# Greasy Groove, Polar Rim: Fitting a Three-Helix Minibinder to a DUF4440 Protein

## The site and its problem

How do you hold on to a surface that is oily in the middle and polar at the edges? Our target, a bacterial DUF4440 domain-containing protein, poses that problem. Its site offers leucine, valine, phenylalanine, isoleucine and proline side chains, with glutamines, acids and a lysine around them. Grease rewards grease, but a binder that is all grease ignores the rim, and a polar group in the wrong place loses its water and gets little back.

Everything that follows, structures and outcomes alike, is computed; nobody has measured it, and whether any of these designs really binds is unknown.

Target sequence: MDTSNEAQVRELIASWTHAVRSKDRDALLACHTDDVVLFDVIPPLQIQGLEAYRQQWELFFAVDPGGPGSFELTDLHVSTGDTIAFAHALLKVAGSTARLTLGCRKLDGKWLIAHEHHSFSSK

Starting binder: NLSKNLKDVLQYYASDDLEDLEKALKAIRKLKKKVKKDSYAYETLEEMERDVEYRIEEEKKRQ

Computed backbone of the complex, before any changes:
């Protein structure tokens, strides 16, 4: 029953990516704190809160096919303390590779994503 | 294919280069034809289209 914080954060991130590939909006939101902040690769400059977070995904969900391979992480590194964690990875999305950074918090015994940052390198 | 157009938007939207911006605009317009007009997806694409059109015109003035 005791699962390490790193294992729990890795499971959270796996649940998050699965929700994206499945286009499961309820599961997607369930991975995040109510006050999540997203820095996305498209406008607007910043996304704050669950409702805005949900709306931001609608373009991607409308045009990406979903399913296996559509939103995959490589080189996932997780650093955990007792209540705060961060992670970074390369993200294969829409046929491109982006950088991903996540900030996570443990709230009421549950790990959730509080900050999400997607970026591409310049040319 | 919609995935190719999404890739082009993500790759070229933020570029300073005129040729890249033209590729982004073409892809945005193709995606607009495939999403529902009263959706958040369409609204996002319209905002991006206006922004890219403006940046293209500004770049042409510099040349």
């Amino acid at each position: 029953m005791d699962t390490s914080n790193e294992a729990q954060v890795r499971e959270l991130i796996a649940s998050w990516t699965h929700a994206v590939r499945s286009k499961d909006r309820d599961a997607l939101l369930a991975c995040h704190t109510d006050d999540v902040v997203l820095f996305d690769v498209i406008p607007p400059l910043q996304i704050q809160g669950l409702e805005a977070y949900r709306q931001q995904w609608e373009l991607f969900f409308a045009v990406d096919p979903g399913g296996p391979g559509s939103f995959e992480l490589t080189d996932l590194h997780v650093s955990t303390g007792d209540t705060i964690a961060f992670a970074h990875a390369l993200l294969k999305v829409a046929g491109s590779t982006a950088r991903l950074t996540l900030g996570c918090r443990k709230l009421d015994g549950k790990w959730l994503i509080a900050h999400e940052h997607h970026s591409f390198s310049s040319k | 294919n919609l995935s190719k157009n999404l890739k082009d938007v993500l790759q070229y939207y933020a570029s300073d280069d005129l040729e890249d911006l033209e590729k982004a605009l073409k892809a945005i317009r193709k995606l607009k034809k495939k999403v529902k007009k009263d959706s958040y997806a369409y609204e996002t694409l319209e905002e991006m289209e206006r922004d890219v059109e403006y940046r293209i015109e500004e770049e042409k003035k510099r040349q």

The binder is a 63-residue minibinder with three helices. On helix 1, its Leu2, Leu6, Lys7, Leu10 and Tyr13 face the target. Helix 2 adds Leu31, against the target's Val63. Helix 3 brings Tyr40, Ala41, Leu45 and Met48 to the target's Gln55, Leu59, Ile42 and Pro43. Each trial changes the best design so far, which I call the working design.

## Helix 3 over Leu59

Trial 1 is L45M. In the binder, Leu45 sits against the target's Leu59. The mutant is predicted to bind worse, so the working design stays. Met45 only grazes Leu59, and nearby Tyr40 swaps its hydrogen bond from the target's Gln55 to Gln56. The likely reason is the weakened greasy contact at Leu59.

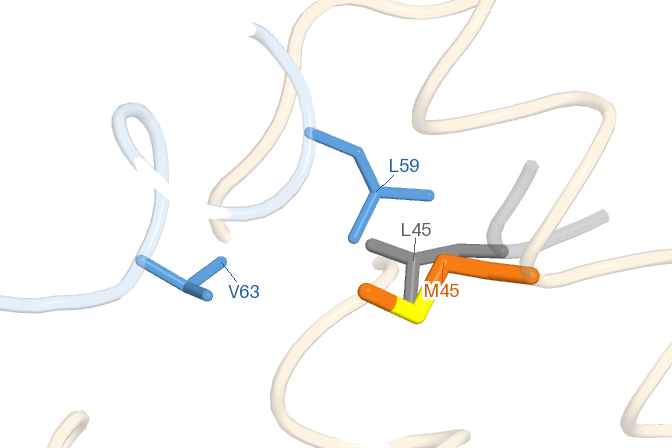
Close-up of L45M, with the old side chain in gray, the new one in orange and the target's Leu59 and Val63 in blue. The close-ups each come from a single predicted structure, whose polar contacts are dashed; some don't hold up in repeat predictions, and the text doesn't count them.

Trial 2 pairs Y40S with L45W. Binder Tyr40 rests on the target's Gln55 and hydrogen-bonds to it; Leu45 again covers Leu59. Together the mutations score below the working design, which is kept. Ser40 makes no steady contact, and Trp45 touches Leu59 and Val63 only lightly, while Ala41 loses its own hold on Leu59. A bulky indole may simply be too large here, but the pair can't be separated yet.

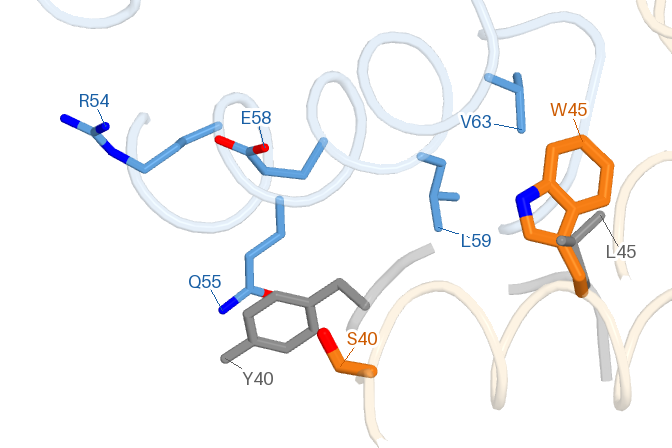
Close-up of Y40S and L45W, with the target's Arg54, Gln55, Glu58, Leu59 and Val63.

## Helix 1 along Ala94 and Gly95

Trial 3, S3R, moves to the start of helix 1, where Ser3 lightly touches the target's Val63, Pro65 and Ala94. The mutation is predicted to be tolerated: it scores about level, and the working design doesn't change. Arg3 now rests on Ala94. One more contact at the edge seems to buy little, perhaps because a long, charged side chain stays largely in water there.

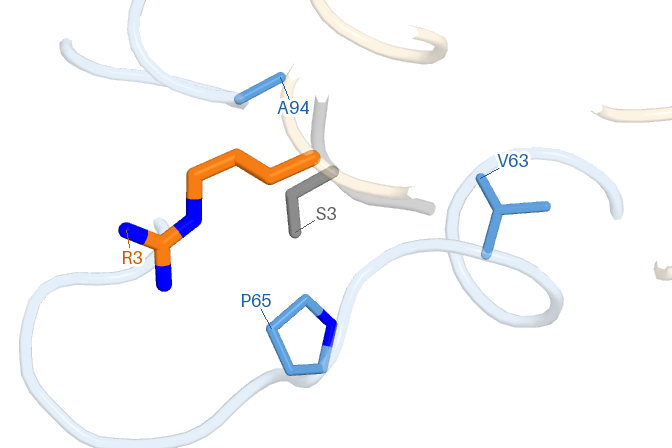
Close-up of S3R, with the target's Val63, Pro65 and Ala94.

Trial 4 combines K7R on helix 1 with T44Q on helix 3. Lys7 sits on the target's Gly95, and Thr44 makes slight contact with Ile42 and Leu59. This pair is predicted to bind better, and it becomes the working design. Arg7 covers both Ala94 and Gly95, while the Gln44 side chain hydrogen-bonds to the backbone of Pro43 and to Gln56. Tyr40 gives up its hydrogen bond to Gln55. A longer amide side chain that can satisfy polar partners is a plausible gain, but the credit belongs to the pair.

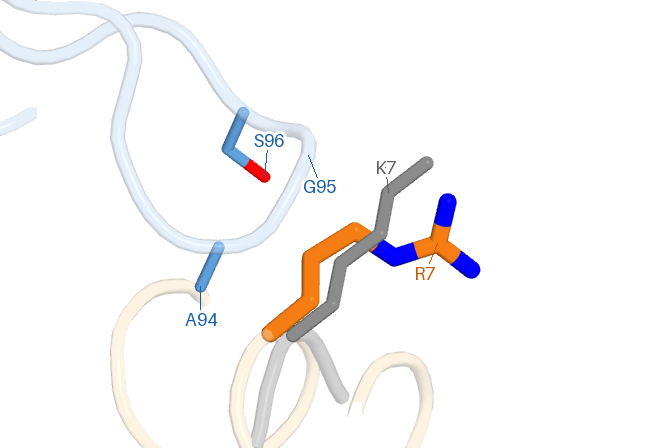
Close-up of K7R, with the target's Ala94, Gly95 and Ser96.

Trial 5 joins R7M to Y13W. Arg7 has just been described; Tyr13, further along helix 1, lies against the target's Ile42 and Pro43. The double mutant scores below the working design, which carries on. Met7 keeps Ala94 but drops Gly95. Trp13 keeps both its neighbors and even adds a hydrogen bond to the backbone of Val41. Losing the charge and reach of arginine may matter, though the pair leaves that open.

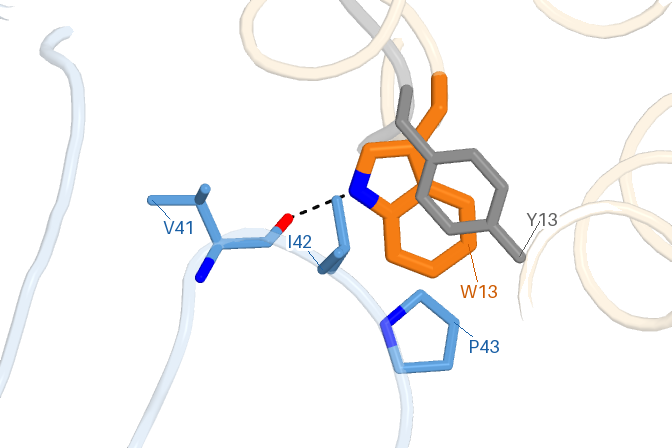
Close-up of Y13W, with the target's Val41, Ile42 and Pro43.

Trial 6 tries R7Y with V9R. Arg7 covers Ala94 and Gly95, and Val9 just reaches Ile42. The pair is predicted to be severely damaging, and the working design stands. Tyr7 actually collects a greasy set of neighbors, Phe60, Val93, Ala94 and Phe120, but Leu6 loses Ala94 and Asp64, Gln11 loses a hydrogen bond to Ser96, and Arg9 finds no steady partner. Perhaps the larger ring crowds its neighbors; either mutation could be to blame.

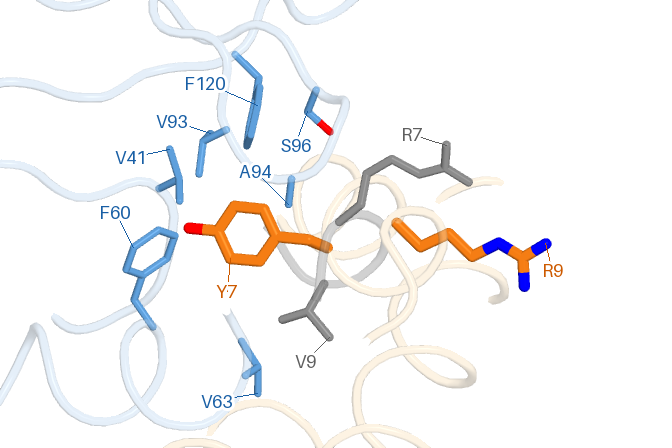
Close-up of R7Y and V9R, with the target's Val41, Phe60, Val63, Val93, Ala94, Ser96 and Phe120.

## Helix 3 from Gln55 to Pro43

Trial 7 isolates Y40S. In the working design Tyr40 leans on the target's Gln55 without a hydrogen bond. The change is predicted to be roughly neutral, and it isn't carried forward. Ser40 makes a hydrogen bond to Gln55 in place of the tyrosine's packing, so one modest contact probably pays for the other. That shifts suspicion for trial 2 toward L45W, with the caution that the surrounding design has since changed.

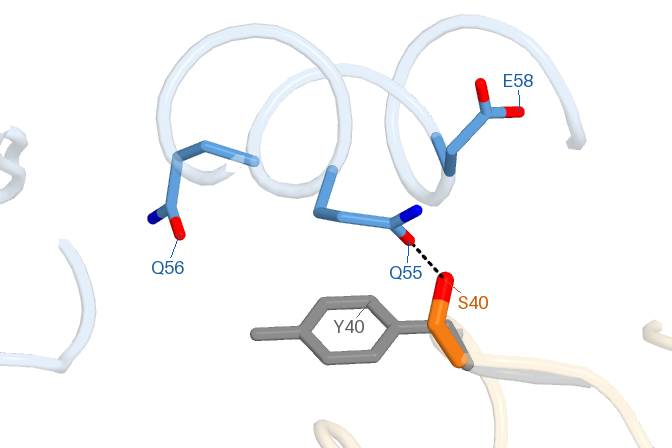
Close-up of Y40S, with the target's Gln55, Gln56 and Glu58.

Trial 8 puts R7E together with A41V. Arg7 covers Ala94 and Gly95; Ala41, on helix 3, sits against Leu59. The result is predicted to bind worse, and the working design remains. Yet Glu7 touches Ala94, Gly95 and Ser96, with a hydrogen bond to Ser96, and Val41 reaches Glu58 as well as Leu59. The contacts don't explain the loss, a useful reminder that counting touches is not the same as judging a fit.

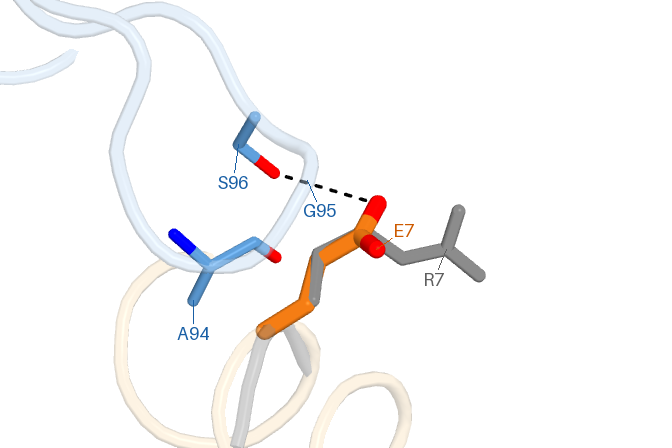
Close-up of R7E, with the target's Ala94, Gly95 and Ser96.

Trial 9 is M48W, near the end of the helix 3 contact. Met48 nestles against the target's Ile42 and Pro43. Here the prediction falls a long way below the working design, which is retained. Trp48 keeps Ile42, trades Pro43 for Leu59, and Gln44 loses its hydrogen bond to the backbone of Pro43. The likely problem is size: a rigid indole where a slim, flexible chain had fitted.

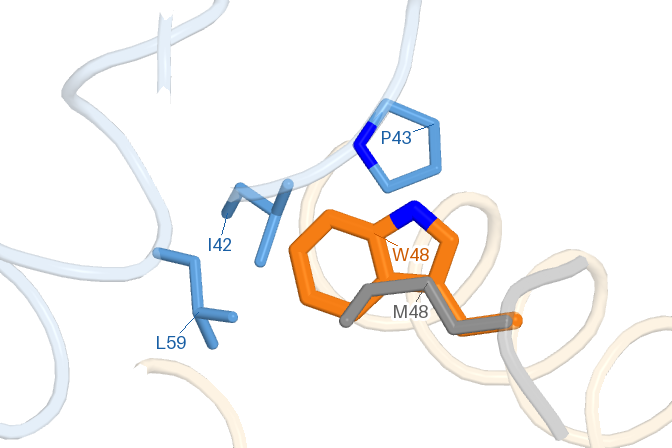
Close-up of M48W, with the target's Ile42, Pro43 and Leu59.

## Position 10, between Val41 and Phe120

Trial 10 is L10R, in the middle of helix 1. Leu10 touches the target's Val41, Ile42 and Phe120, so this swaps grease for charge. It is predicted to be advantageous, and the mutant becomes the working design. Arg10 keeps Val41 and Phe120 and gives up Ile42; Leu6 gains Leu59, while Gln11 loses its hydrogen bond to Ser96. Arginine may suit the spot because its long chain and flat, charged end can lie on greasy neighbors and still face water.

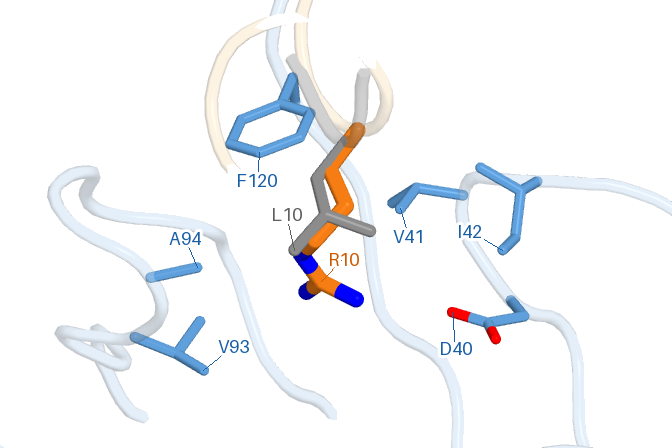
Close-up of L10R, with the target's Asp40, Val41, Ile42, Val93, Ala94 and Phe120.

Trial 11 reverses that step with R10L and adds D20E. Arg10 rests on Val41 and Phe120; Asp20, on helix 2, forms a salt bridge with the target's Lys123. The pair scores below the working design, which goes forward unchanged. Leu10 regains Ile42, and Glu20 keeps the salt bridge, but Leu6 lets go of Leu59. This fits a preference for arginine at position 10, without proving it, since D20E came along.

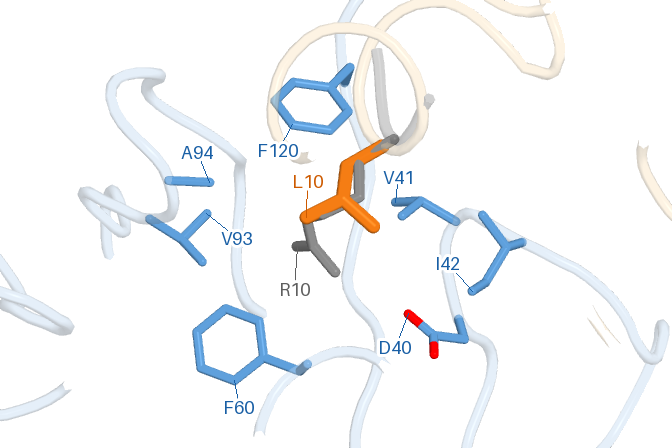
Close-up of R10L, with the target's Asp40, Val41, Ile42, Phe60, Val93, Ala94 and Phe120.

Trial 12 is Y13E, again with D20E. Tyr13 now touches only the target's Pro43, and Asp20 holds Lys123. The prediction is far worse, and the working design is kept. The binder shifts on the target: Leu6 loses Leu59, Phe60 and Val63, and Glu20 no longer meets Lys123, although Glu13 still touches Pro43. Putting a charge where an aromatic ring met proline is a likely cost, but the two mutations share the blame.

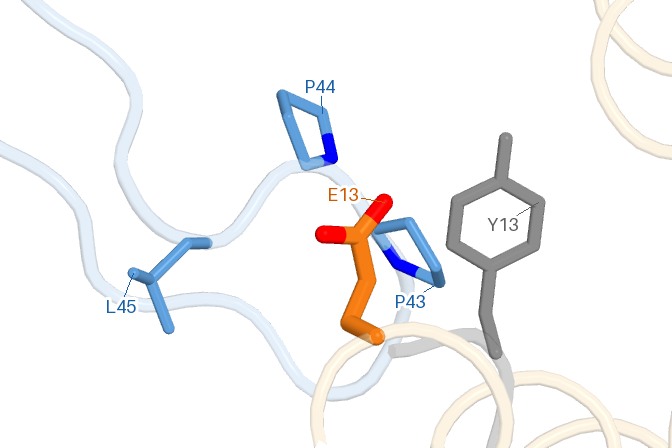
Close-up of Y13E, with the old binder laid onto the new pose and the target's Pro43, Pro44 and Leu45.

## The outer loop and the face of helix 1

Trial 13 takes D38G, in the loop before helix 3, and K61R, near the binder's end. Neither old residue has a steady partner on the target. The pair is predicted to be neutral, and the working design doesn't move. Gly38 and Arg61 make no steady contact either, which probably accounts for the quiet result.

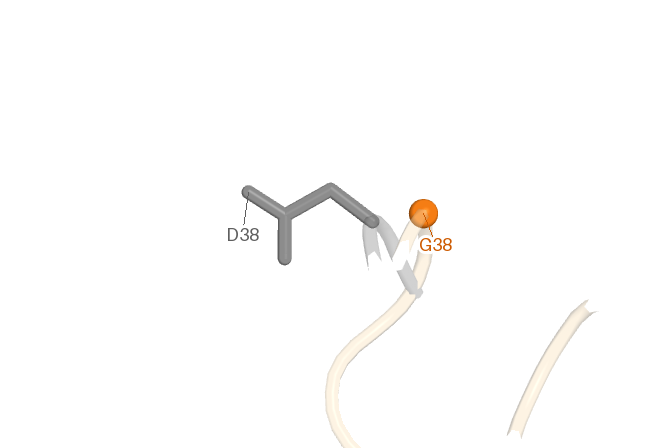
Close-up of D38G, where no target residue is close enough to be drawn.

Trial 14, R10D, tests charge at position 10. Arg10 spans Val41 and Phe120. The mutation is predicted to be severely damaging, and the working design holds. Asp10 touches only Val41, the binder shifts, and Leu6 again loses Leu59, Phe60 and Val63. A short acid can't cover what the long arginine covers, which is the simplest reading.

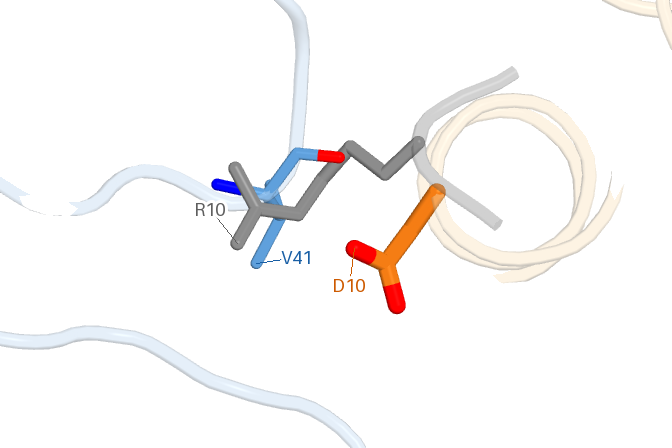
Close-up of R10D, with the old binder laid onto the new pose and the target's Val41.

Trial 15 returns to the start of helix 1 with S3Q. Ser3 grazes Pro65 and Ala94. Little changes in the prediction, and the working design is left as it was. Gln3 settles on Ala94, much as Arg3 did, and again the extra edge contact seems to be worth little.

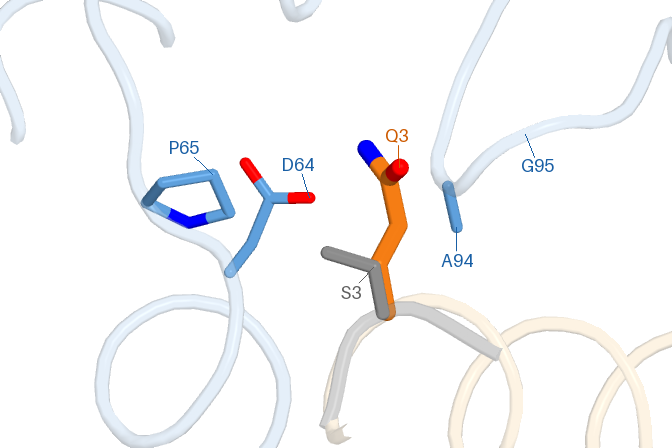
Close-up of S3Q, with the target's Asp64, Pro65, Ala94 and Gly95.

Trial 16 asks a finer question with R10K. Both residues are long and positively charged, and Arg10 lies on Val41 and Phe120. The lysine mutant scores far below the working design, which survives. Lys10 touches the same two residues, so the listed contacts don't explain the drop. Perhaps arginine's broad, flat end suits this greasy spot better than lysine's compact charge.

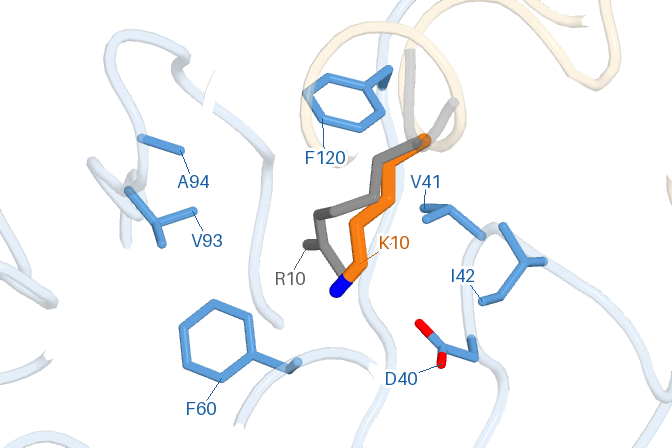
Close-up of R10K, with the target's Asp40, Val41, Ile42, Phe60, Val93, Ala94 and Phe120.

## The greasy contacts of helices 1 and 3

Trial 17 makes two greasy positions polar, L6H and M48E. Leu6 fills in among the target's Leu59, Phe60, Val63 and Ala94; Met48 meets Ile42 and Pro43. Together they are predicted to bind far worse, and the working design stays. His6 gains a hydrogen bond to Asp64 but loses Leu59. Glu48 loses Pro43, and Gln44 drops both its hydrogen bonds. Polar groups in greasy surroundings are the probable cause, with no way to divide it between them.

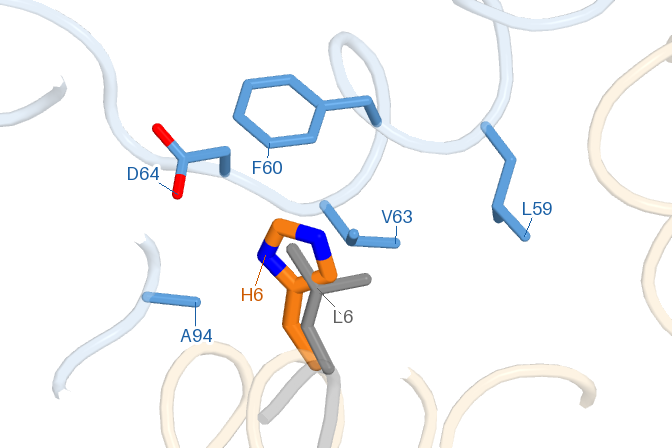
Close-up of L6H, with the target's Leu59, Phe60, Val63, Asp64 and Ala94.

Trial 18 repeats R10K and adds L2M. Leu2 sits against the target's Val63, and Arg10 holds its usual place. The pair is predicted to be severely damaging, so the working design continues. Met2 hardly meets Val63, and Lys10 again keeps Val41 and Phe120. Since R10K alone gives a large drop, what L2M adds remains unclear.

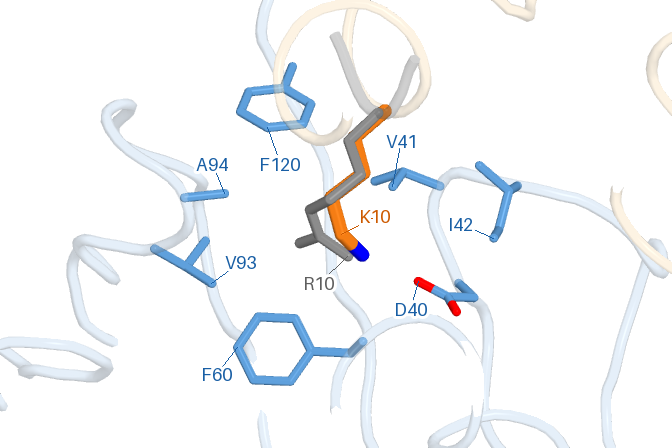
Close-up of R10K, with the target's Asp40, Val41, Ile42, Phe60, Val93, Ala94 and Phe120.

Trial 19 combines Q11A with A41F. Gln11 makes light contact with Ser96 and Phe120, and Ala41 sits snugly on Leu59. The prediction is again far worse, and the working design is unchanged. Neither new residue can be placed with confidence, so there are no contacts to interpret. A large ring may not fit where a tiny alanine did, but Q11A is an equal suspect.

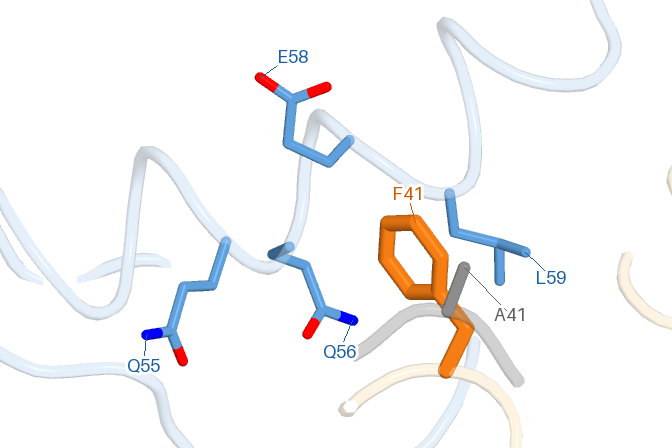
Close-up of A41F, with the target's Gln55, Gln56, Glu58 and Leu59.

## What this target wants from a binder

The best design overall is the one from trial 10. It carries K7R, T44Q and L10R, and it is predicted to bind far better than the starting binder.

Final binder: NLSKNLRDVRQYYASDDLEDLEKALKAIRKLKKKVKKDSYAYEQLEEMERDVEYRIEEEKKRQ

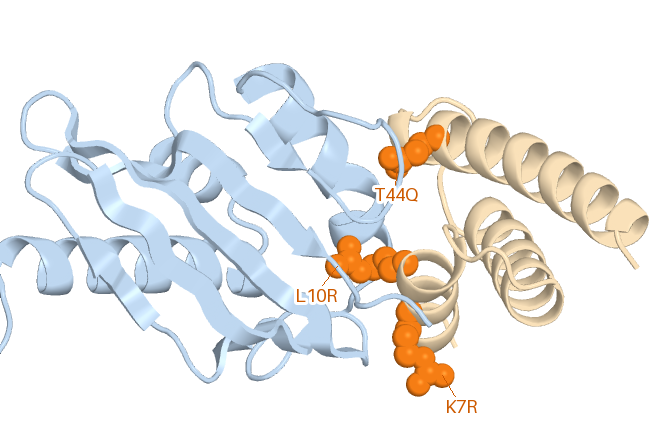
The whole final complex, target in pale blue and binder in pale orange, with the side chains that differ from the start as orange spheres.

The predictions favor a greasy core of modest, well-fitted side chains. Leu2 and Leu31 meet the target's Val63, and Leu6 reaches Leu59, Phe60, Val63 and Ala94. On helix 3, Leu45 is favored over methionine against Leu59, and probably over tryptophan. Met48 is favored over tryptophan by Ile42 and Pro43. Ala41 looks best left small, though its larger replacements were always tried with a second mutation.

Position 10 gives the clearest lesson. Arginine is favored over leucine, and aspartate and lysine each cost a great deal, so neither grease nor positive charge alone is enough. Arginine at 7 and glutamine at 44 arrived as a pair and are best kept as one, with Gln44 serving Gln56 and the backbone of Pro43. Tyr13 is worth keeping beside Pro43, although its replacements never came alone.

At the rim, Asp17 and Asp20 offer negative charge to the target's Lys123; Asp17 was never varied, and Asp20 never by itself. Positions 3 and 40 are more forgiving, so they leave room for other needs.

What the predictions advise against is bulk over Leu59 and Pro43, polar groups within the greasy core, and trust in contact alone: several mutants touch as much as before and still score lower.